Engineer: The target is an archaeal exosome protein: MAVHQLTWRATASGLEDEMILAEALATLVGDEEAVEIERTSSYHGSFIHMVTAKLTRSGPAQKALANIGKENLQVILSELVTRLDETNVIHFRLDQSDLISGILTLSQPGGQATVKGQTKIQVYPGQDPLEEAQITINNAIELSN

The starting binder is: PPTRRERLFKRFVRKMEEEAADGDNDYYIRFLRYLIEEYRRRENSRLVAILEYFLERYQRRNQ

Here is the predicted structure of the unmutated complex.
């Protein structure tokens, strides 16, 4: 199985934003039990919280990756050289405001409120990480059809 | 039956209550009261009821 883990992370201010964001993530990954809201320890009373979705079983994680959608996955595929890191994690981001509205829009890192996505892929000894990442994203594209 | 948002909300509040058991009880109480005021202002009586339940239970257990 190619996907080892999928995570989504976002920082939200105000509790209403956390609930709306958490609900959006539950829809995105298809599992509300995978979603958690955590208070950051760096500021008491700030109302700054992290909302995460984490899937550690490869079947559900692969399906959740496919939920990003064919068009977005094709962009991720075309940019894999820069998105795949040396620890076999593929990085991508969605616009937070669009996600809350039910729209999945890939965004660039920095500045704006984004939802950070990461997928760790399974790469066995002797395999080329970039090839395995390409296979993983192509499989997600096939599932998204 | 509770909505998905209400289920997520209860899990969030319960986690914060567990964290308060190891730390600053006054902070947790102040935060709950803040949330109660916020959701009253937004006329969300279901979330207010949930928050009031957690606040009352917590104060009773920590007298």
């Amino acid at each position: 199985m190619a996907v080892h883990q999928l995570t989504w992370r976002a920082t939200a201010s105000g509790l209403e934003d956390e609930m709306i964001l958490a609900e959006a993530l539950a829809t995105l990954v298809g599992d509300e039990e995978a979603v958690e809201i955590e208070r950051t320890s760096s500021y008491h009373g700030s109302f700054i919280h992290m909302v995460t979705a984490k899937l550690t079983r490869s079947g559900p994680a692969q399906k959740a990756l496919a939920n990003i959608g064919k068009e977005n996955l094709q962009v991720i595929l075309s940019e894999l050289v820069t998105r795949l890191d040396e620890t076999n994690v593929i990085h991508f981001r969605l616009d937070q405001s669009d996600l809350i509205s039910g729209i999945l829009t890939l965004s660039q890192p920095g500045g704006q409120a984004t939802v950070k996505g990461q997928t760790k892929i399974q790469v066995y000894p002797g395999q080329d990480p970039l090839e395995e990442a390409q296979i993983t994203i192509n499989n997600a594209i096939e599932l998204s059809n | 039956p509770p909505t998905r948002r209400e289920r997520l909300f209860k899990r969030f509040v319960r986690k914060m209550e567990e964290e308060a058991a190891d730390g600053d009880n006054d902070y947790y109480i102040r935060f709950l009261r803040y949330l109660i005021e916020e959701y009253r202002r937004r006329e969300n009586s279901r979330l207010v009821a949930i928050l009031e339940y957690f606040l009352e239970r917590y104060q009773r257990r920590n007298q």

Analyst: All structures and outcomes here are computed and would need confirming by experiment.

Engineer: The first trial gives the binder threonine in place of Arg5, leucine in place of Phe12 and arginine in place of Tyr34. Where does it land against the start, which has no reliable pose?

Analyst: Above it in the predictions, becoming the working design; only improvements carry forward. Thr5 hydrogen-bonds to target Glu23, Leu12 meets target Met19 and Ile37, and Arg34 pairs with target Glu18. Leucine may fit that hydrophobic patch better.

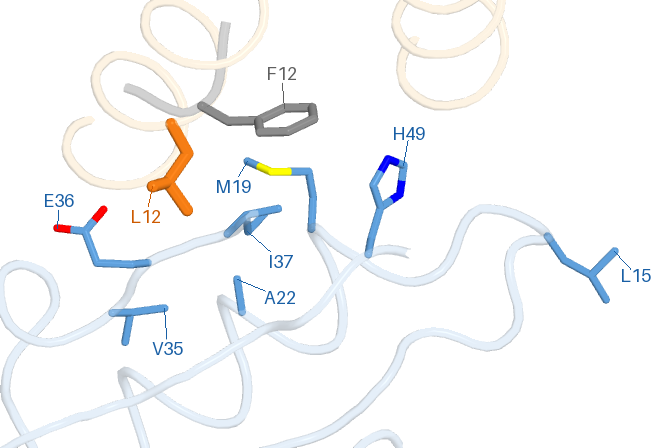
Leucine (orange) in place of Phe12 (gray), with target Met19 and Ile37 (blue). Dashes in these pictures mark polar contacts in a single prediction; only those that persist from model to model count as bonds in the text.

Engineer: Next come asparagine in place of Arg7 and Arg11, and tryptophan in place of Phe9 and Tyr27. The arginines reach target Glu32, Glu33 and Glu36; the rings, target Met19, Glu18 and His49. Up, down or flat?

Analyst: Predicted flat. The pose shifts, and Trp9 covers target Met19, Ala22 and Ile37, perhaps offsetting the lost salt bridges.

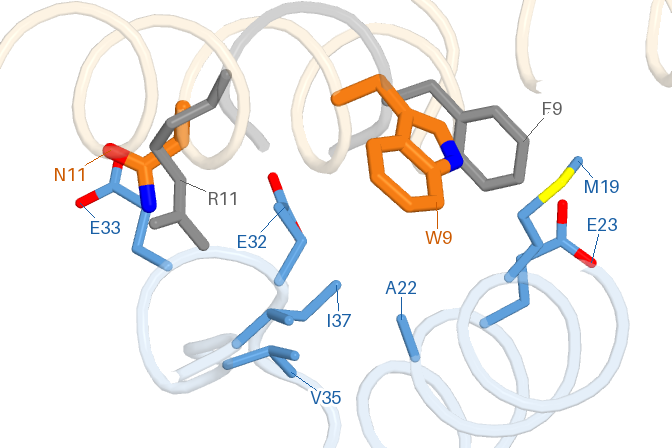
Asparagine in place of Arg11 and tryptophan in place of Phe9, with target Glu33 and Met19.

Engineer: Binder Leu8 touches target Ala22 and Val35; Tyr27 hydrogen-bonds to target Glu18 and His49. True or false: isoleucine in place of Leu8 with serine in place of Tyr27 boosts affinity.

Analyst: False; predicted affinity falls sharply, leaving no dependable pose. Isoleucine's branching near the backbone may fit poorly.

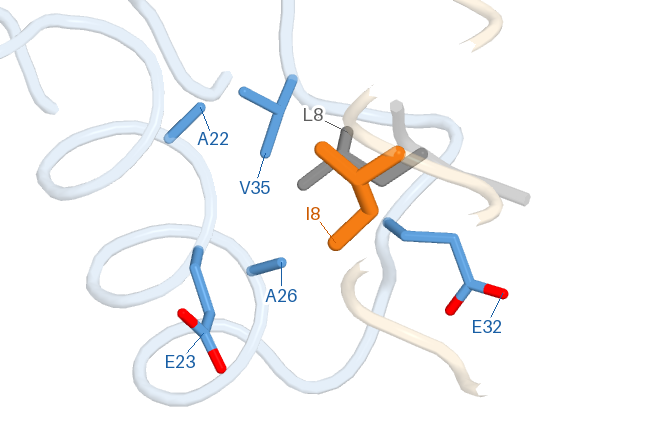
Isoleucine in place of Leu8, with target Ala22 and Val35.

Engineer: Do asparagine in place of Arg4, which touches target Glu32, and tyrosine in place of Leu35, against target Met19, weaken or strengthen association?

Analyst: They weaken it in the model, and placement becomes uncertain. Tyrosine may be too bulky there.

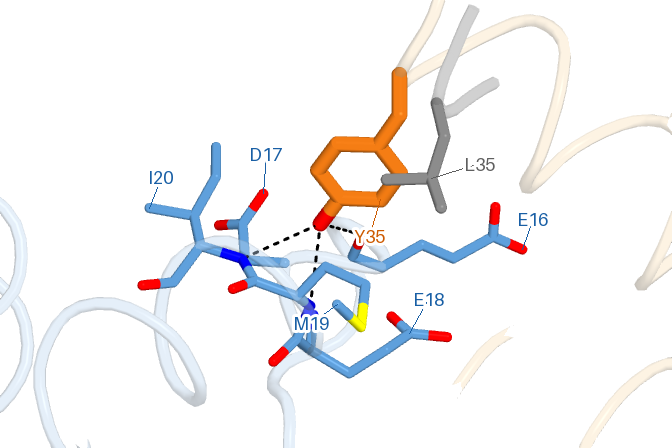
Tyrosine in place of Leu35, with target Met19.

Engineer: Does leucine in place of Val13, which grazes target Met19, plus asparagine in place of Arg34, paired with target Glu18, hurt binding?

Analyst: No, they are predicted to help, and both are kept. Asn34 only brushes target Glu16, but binder Leu13 and Met16 now rest against target Met19, plausibly burying it better.

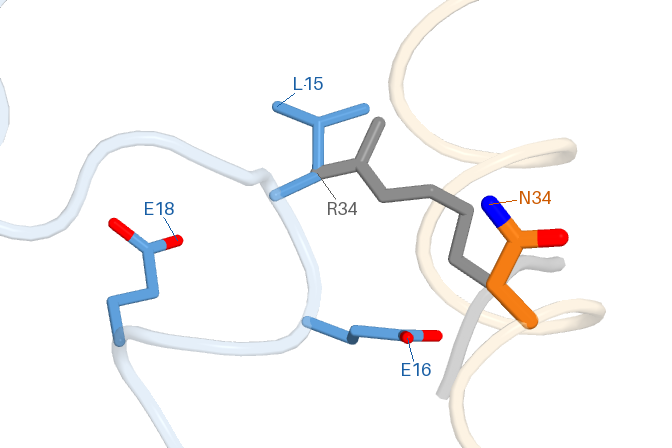
Asparagine in place of Arg34, with target Glu16 and Glu18.

Engineer: Now leucine in place of Phe9, isoleucine in place of Leu12 and methionine in place of Leu13. All three old residues contact target Met19. Should I worry?

Analyst: Yes, predicted binding is far worse, with no settled pose. Shape seems to matter here beyond hydrophobicity.

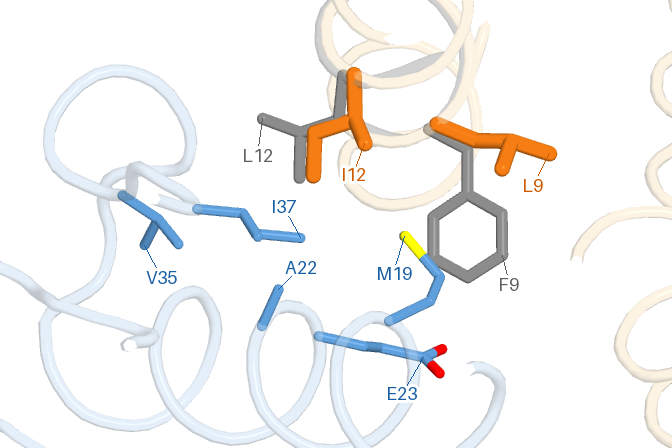
Isoleucine in place of Leu12 and leucine in place of Phe9, with target Met19.

Engineer: Take isoleucine in place of Leu8, alanine in place of Phe9, glutamine in place of Met16 and aspartate in place of Arg30. The first three cover target Val35, Met19 and Ile37; Arg30 skims target Leu15. Where does this land?

Analyst: Far below the working design, with no credible predicted pose. Reduced hydrophobic coverage is a likely cause.

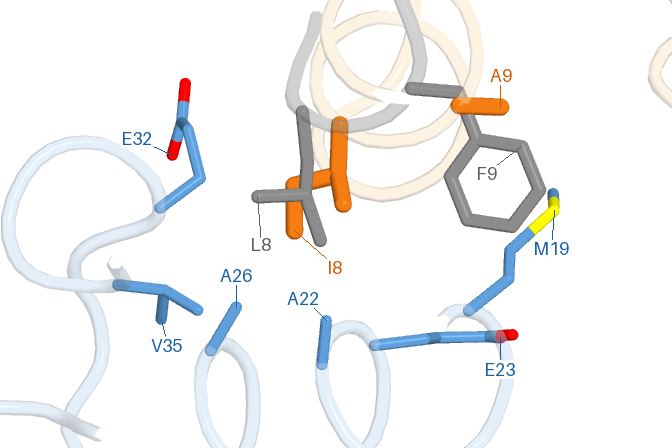
Isoleucine in place of Leu8 and alanine in place of Phe9, with target Val35 and Met19.

Engineer: Up, down or flat for alanine in place of Phe9, on target Met19, and arginine in place of Asn34, brushing target Glu16?

Analyst: Predicted steeply down. Arg34 pairs with target Asp17 and Glu18. Ala9 still touches target Met19, but binder Leu12, Leu13 and Met16 lose it, which probably outweighs the new bridges.

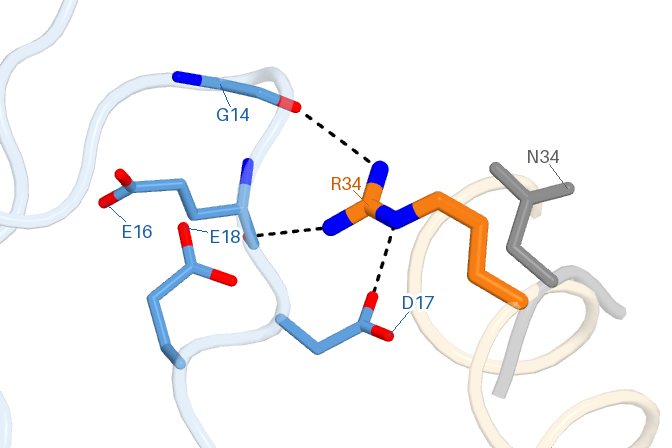
Arginine in place of Asn34, with target Asp17 and Glu18.

Engineer: Binder Arg11 pairs with target Glu33 and Glu36, Lys15 with target Glu36, and Tyr27 touches target Leu15 and Phe47. True or false: lysine in place of Arg11, with asparagine in place of Lys15 and Tyr27, boosts affinity.

Analyst: False; computed affinity drops greatly. Lys11 keeps the hydrogen bonds to the target's backbone but loses target Glu33, and the asparagines contribute little contact. Weaker charge pairing may be responsible.

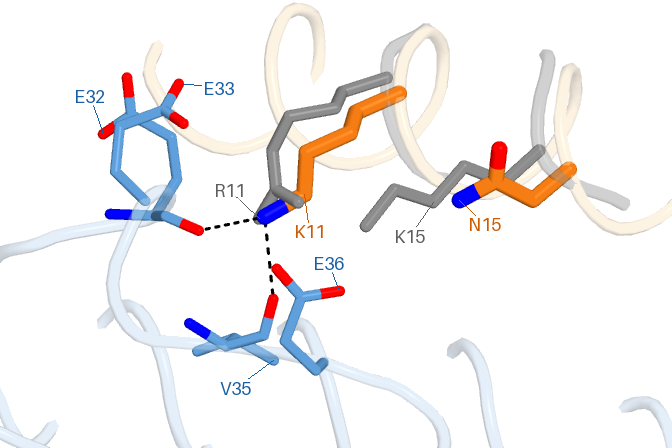
Lysine in place of Arg11 and asparagine in place of Lys15, with target Glu33 and Glu36.

Engineer: Leucine in place of Phe9 and phenylalanine in place of Leu13 swap residues touching target Met19. Weaker or stronger?

Analyst: Much weaker in the model, without a trustworthy pose. Composition is unchanged, so the ring's location apparently matters.

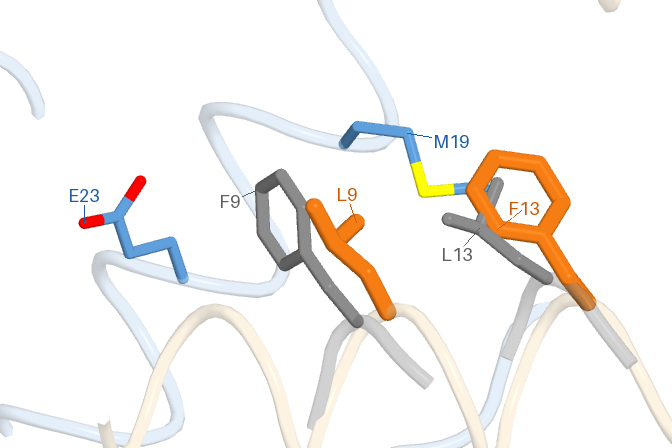
Leucine in place of Phe9 and phenylalanine in place of Leu13, with target Met19.

Engineer: Consider glutamate in place of Asp26, aspartate in place of Arg30, arginine in place of Asn34 and methionine in place of Glu38. Only Glu38 has a firm contact, with target Ile20. Does this hurt?

Analyst: No, it is predicted to help, and becomes the working design. Arg34 bridges to target Glu16, and Met38 likely suits nonpolar target Ile20 better than a charge does. Neither new acid makes steady contact.

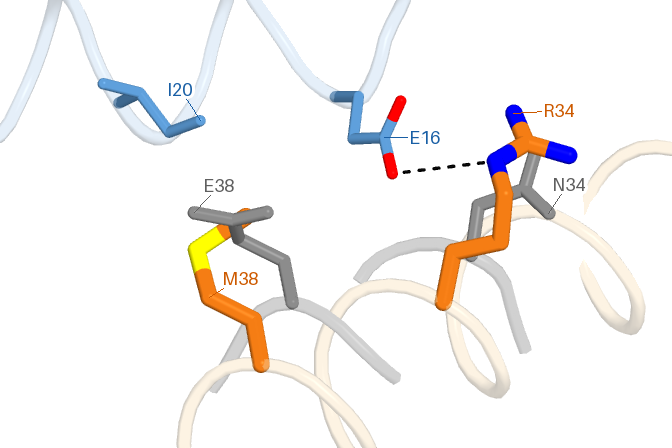
Arginine in place of Asn34 and methionine in place of Glu38, with target Glu16 and Ile20.

Engineer: Should I worry about tyrosine in place of Arg11 and Phe31, isoleucine in place of Leu12 and alanine in place of Tyr28? Arg11 holds target glutamates, Leu12 meets target Met19 and Ile37, and both rings touch target Leu15.

Analyst: Yes, expected binding is far worse, and no reliable pose emerges. Disturbing both helices' contacts may be too much.

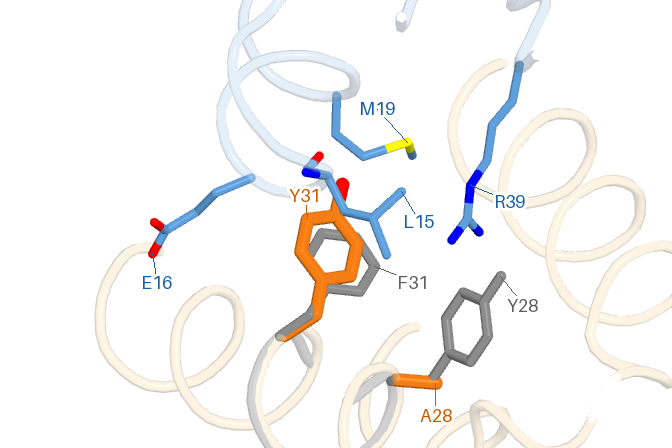
Tyrosine in place of Phe31 and alanine in place of Tyr28, overlaid on the earlier pose, with target Leu15.

Engineer: Where do tyrosine in place of Arg4, glutamate in place of Arg7 and valine in place of Lys15 land? Both arginines contact target Glu32, and the lysine target Glu36.

Analyst: Far below the working design, with the predicted placement unresolved. Removing positive charge and adding an acid probably clashes with this acidic surface.

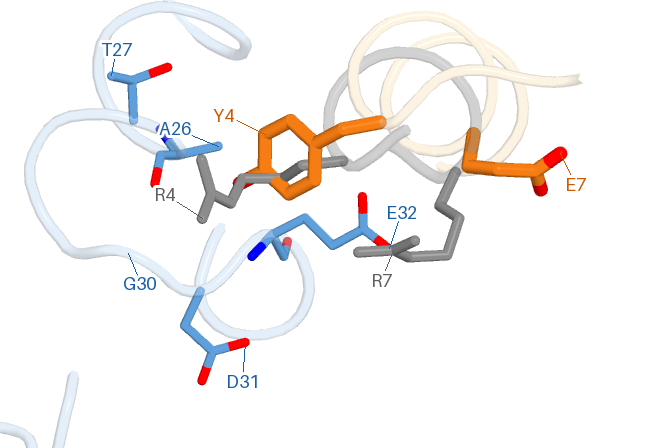
Tyrosine in place of Arg4 and glutamate in place of Arg7, with target Glu32.

Engineer: Up, down or flat for alanine in place of Tyr28, which contacts target Leu15 and Arg39, and phenylalanine in place of Leu35, on target Glu16 and Met19?

Analyst: Predicted far down. Ala28 scarcely reaches target Leu15, and Phe35 gains target Ile20 as binder Met38 loses it. That suggests a gap at one site and crowding at the other.

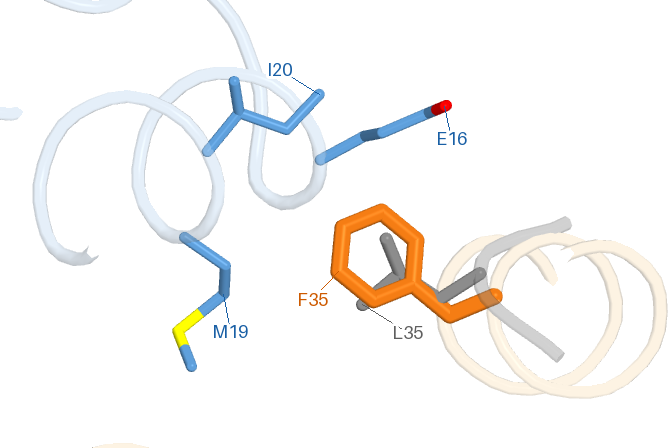
Phenylalanine in place of Leu35, with target Met19 and Ile20.

Engineer: Binder Arg7 pairs with target Glu32, while Leu13 and Phe31 cover target Met19. True or false: alanine in place of Arg7 and Leu13, with valine in place of Phe31, boosts affinity.

Analyst: False; modelled affinity plunges. Ala7 cannot form the salt bridge, and Ala13 and Val31 seem too short, merely grazing target Met19.

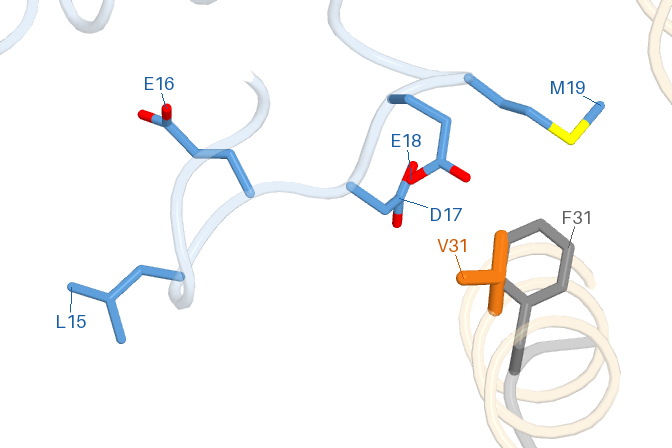
Valine in place of Phe31, with target Leu15 and Met19.

Engineer: Now lysine in place of Arg4 and Leu8, histidine in place of Arg11 and asparagine in place of Tyr39. The first three contact target Glu32; Tyr39 hydrogen-bonds to target Glu23. Weaker or stronger?

Analyst: Far weaker by prediction, with no convincing pose. One possible cause is charge where leucine meets target Ala22 and Val35.

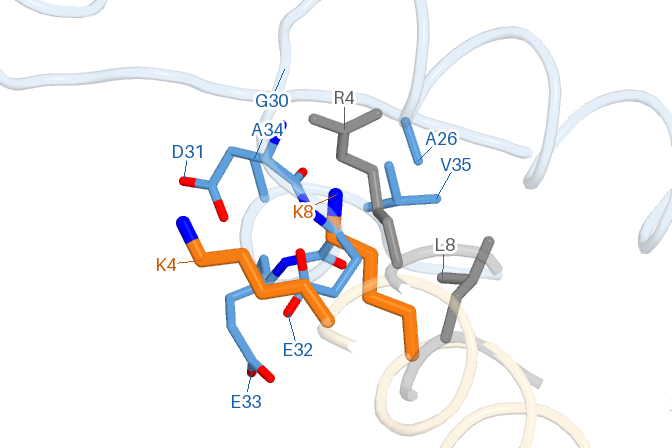
Lysine in place of Leu8 and Arg4, overlaid on the earlier pose, with target Glu32 and Val35.

Engineer: Does leucine in place of Arg4, along target Ala26, Gly30 and Glu32, plus serine in place of Tyr27, on target Leu15, hurt?

Analyst: Yes, it hurts predicted binding. Leu4 keeps those contacts, but binder Ser27 and Tyr28 both lose target Leu15. Lost charge or lost packing could explain it.

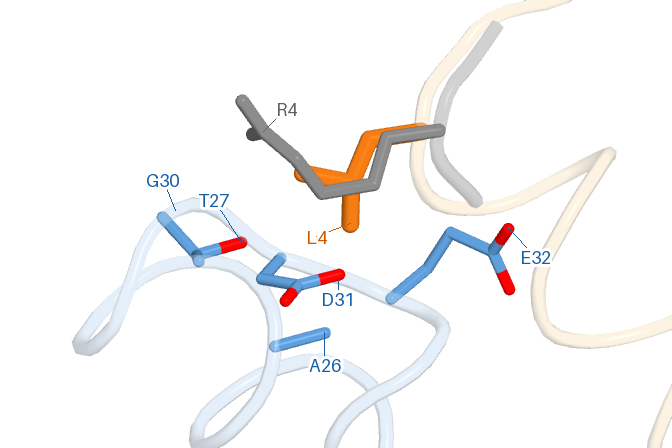
Leucine in place of Arg4, with target Ala26 and Glu32.

Engineer: Should I worry about leucine in place of Asn25, serine in place of Tyr27 and histidine in place of Tyr28? Asn25 has no steady contact, both tyrosines touch target Leu15, and Tyr28 hydrogen-bonds to target Arg39.

Analyst: No, binding is predicted to improve, and all three are kept. His28 holds target Leu15, Ser27 grazes it, and Leu25 makes no lasting contact. Binder Met16 regains target Met19, though the contacts don't clearly explain the gain.

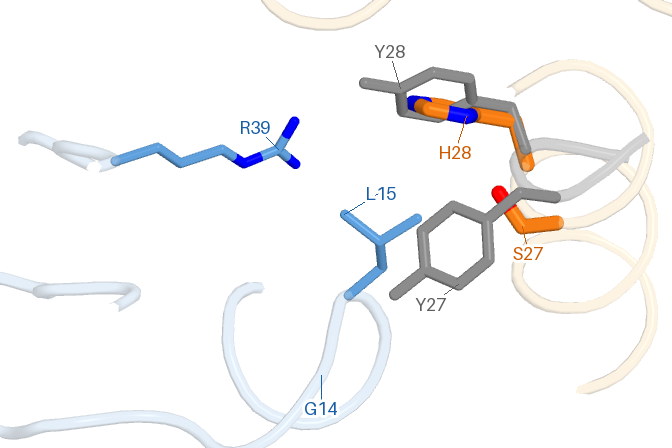
Histidine in place of Tyr28 and serine in place of Tyr27, with target Leu15 and Arg39.

Engineer: Which design is best overall?

Analyst: That one, predicted to be far better than the start, with a confidently modelled interface: PPTRTERLFKRLLRKMEEEAADGDLESHIDFLRRLIEMYRRRENSRLVAILEYFLERYQRRNQ

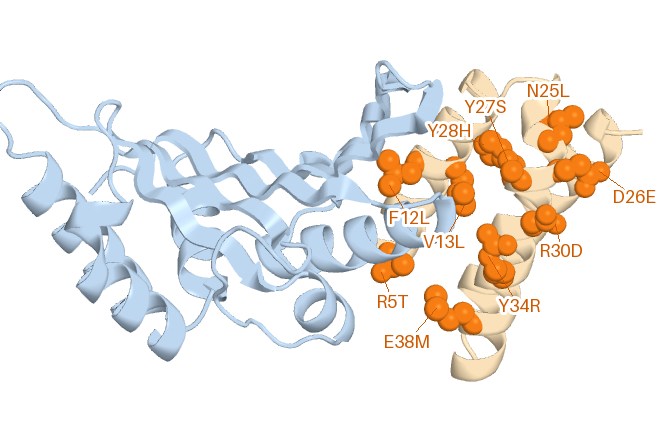
The final complex, with the target pale blue, the binder pale orange and side chains differing from the start as orange spheres.

Engineer: What does this target want from a binder?

Analyst: The predictions favor hydrophobic cover around target Met19, from binder Phe9, Leu12, Leu13, Met16, Phe31 and Leu35. Binder Leu8, His28 and Met38 extend the packing to target Val35, Leu15 and Ile20, respectively. Around that, they favor positive binder residues at 4, 7, 11 and 15 facing target Glu32, Glu33 and Glu36, with binder Thr5 and Tyr39 hydrogen-bonding to target Glu23. Binder Arg34 pairs with target Glu16, but appears in both gains and losses.

They disfavor shrinking binder Phe9 or Phe31, isoleucine at 8 or 12, aromatic rings at 35, and stripping positive charge from the first helix without compensating packing. Every trial combines changes, so each preference remains an inference.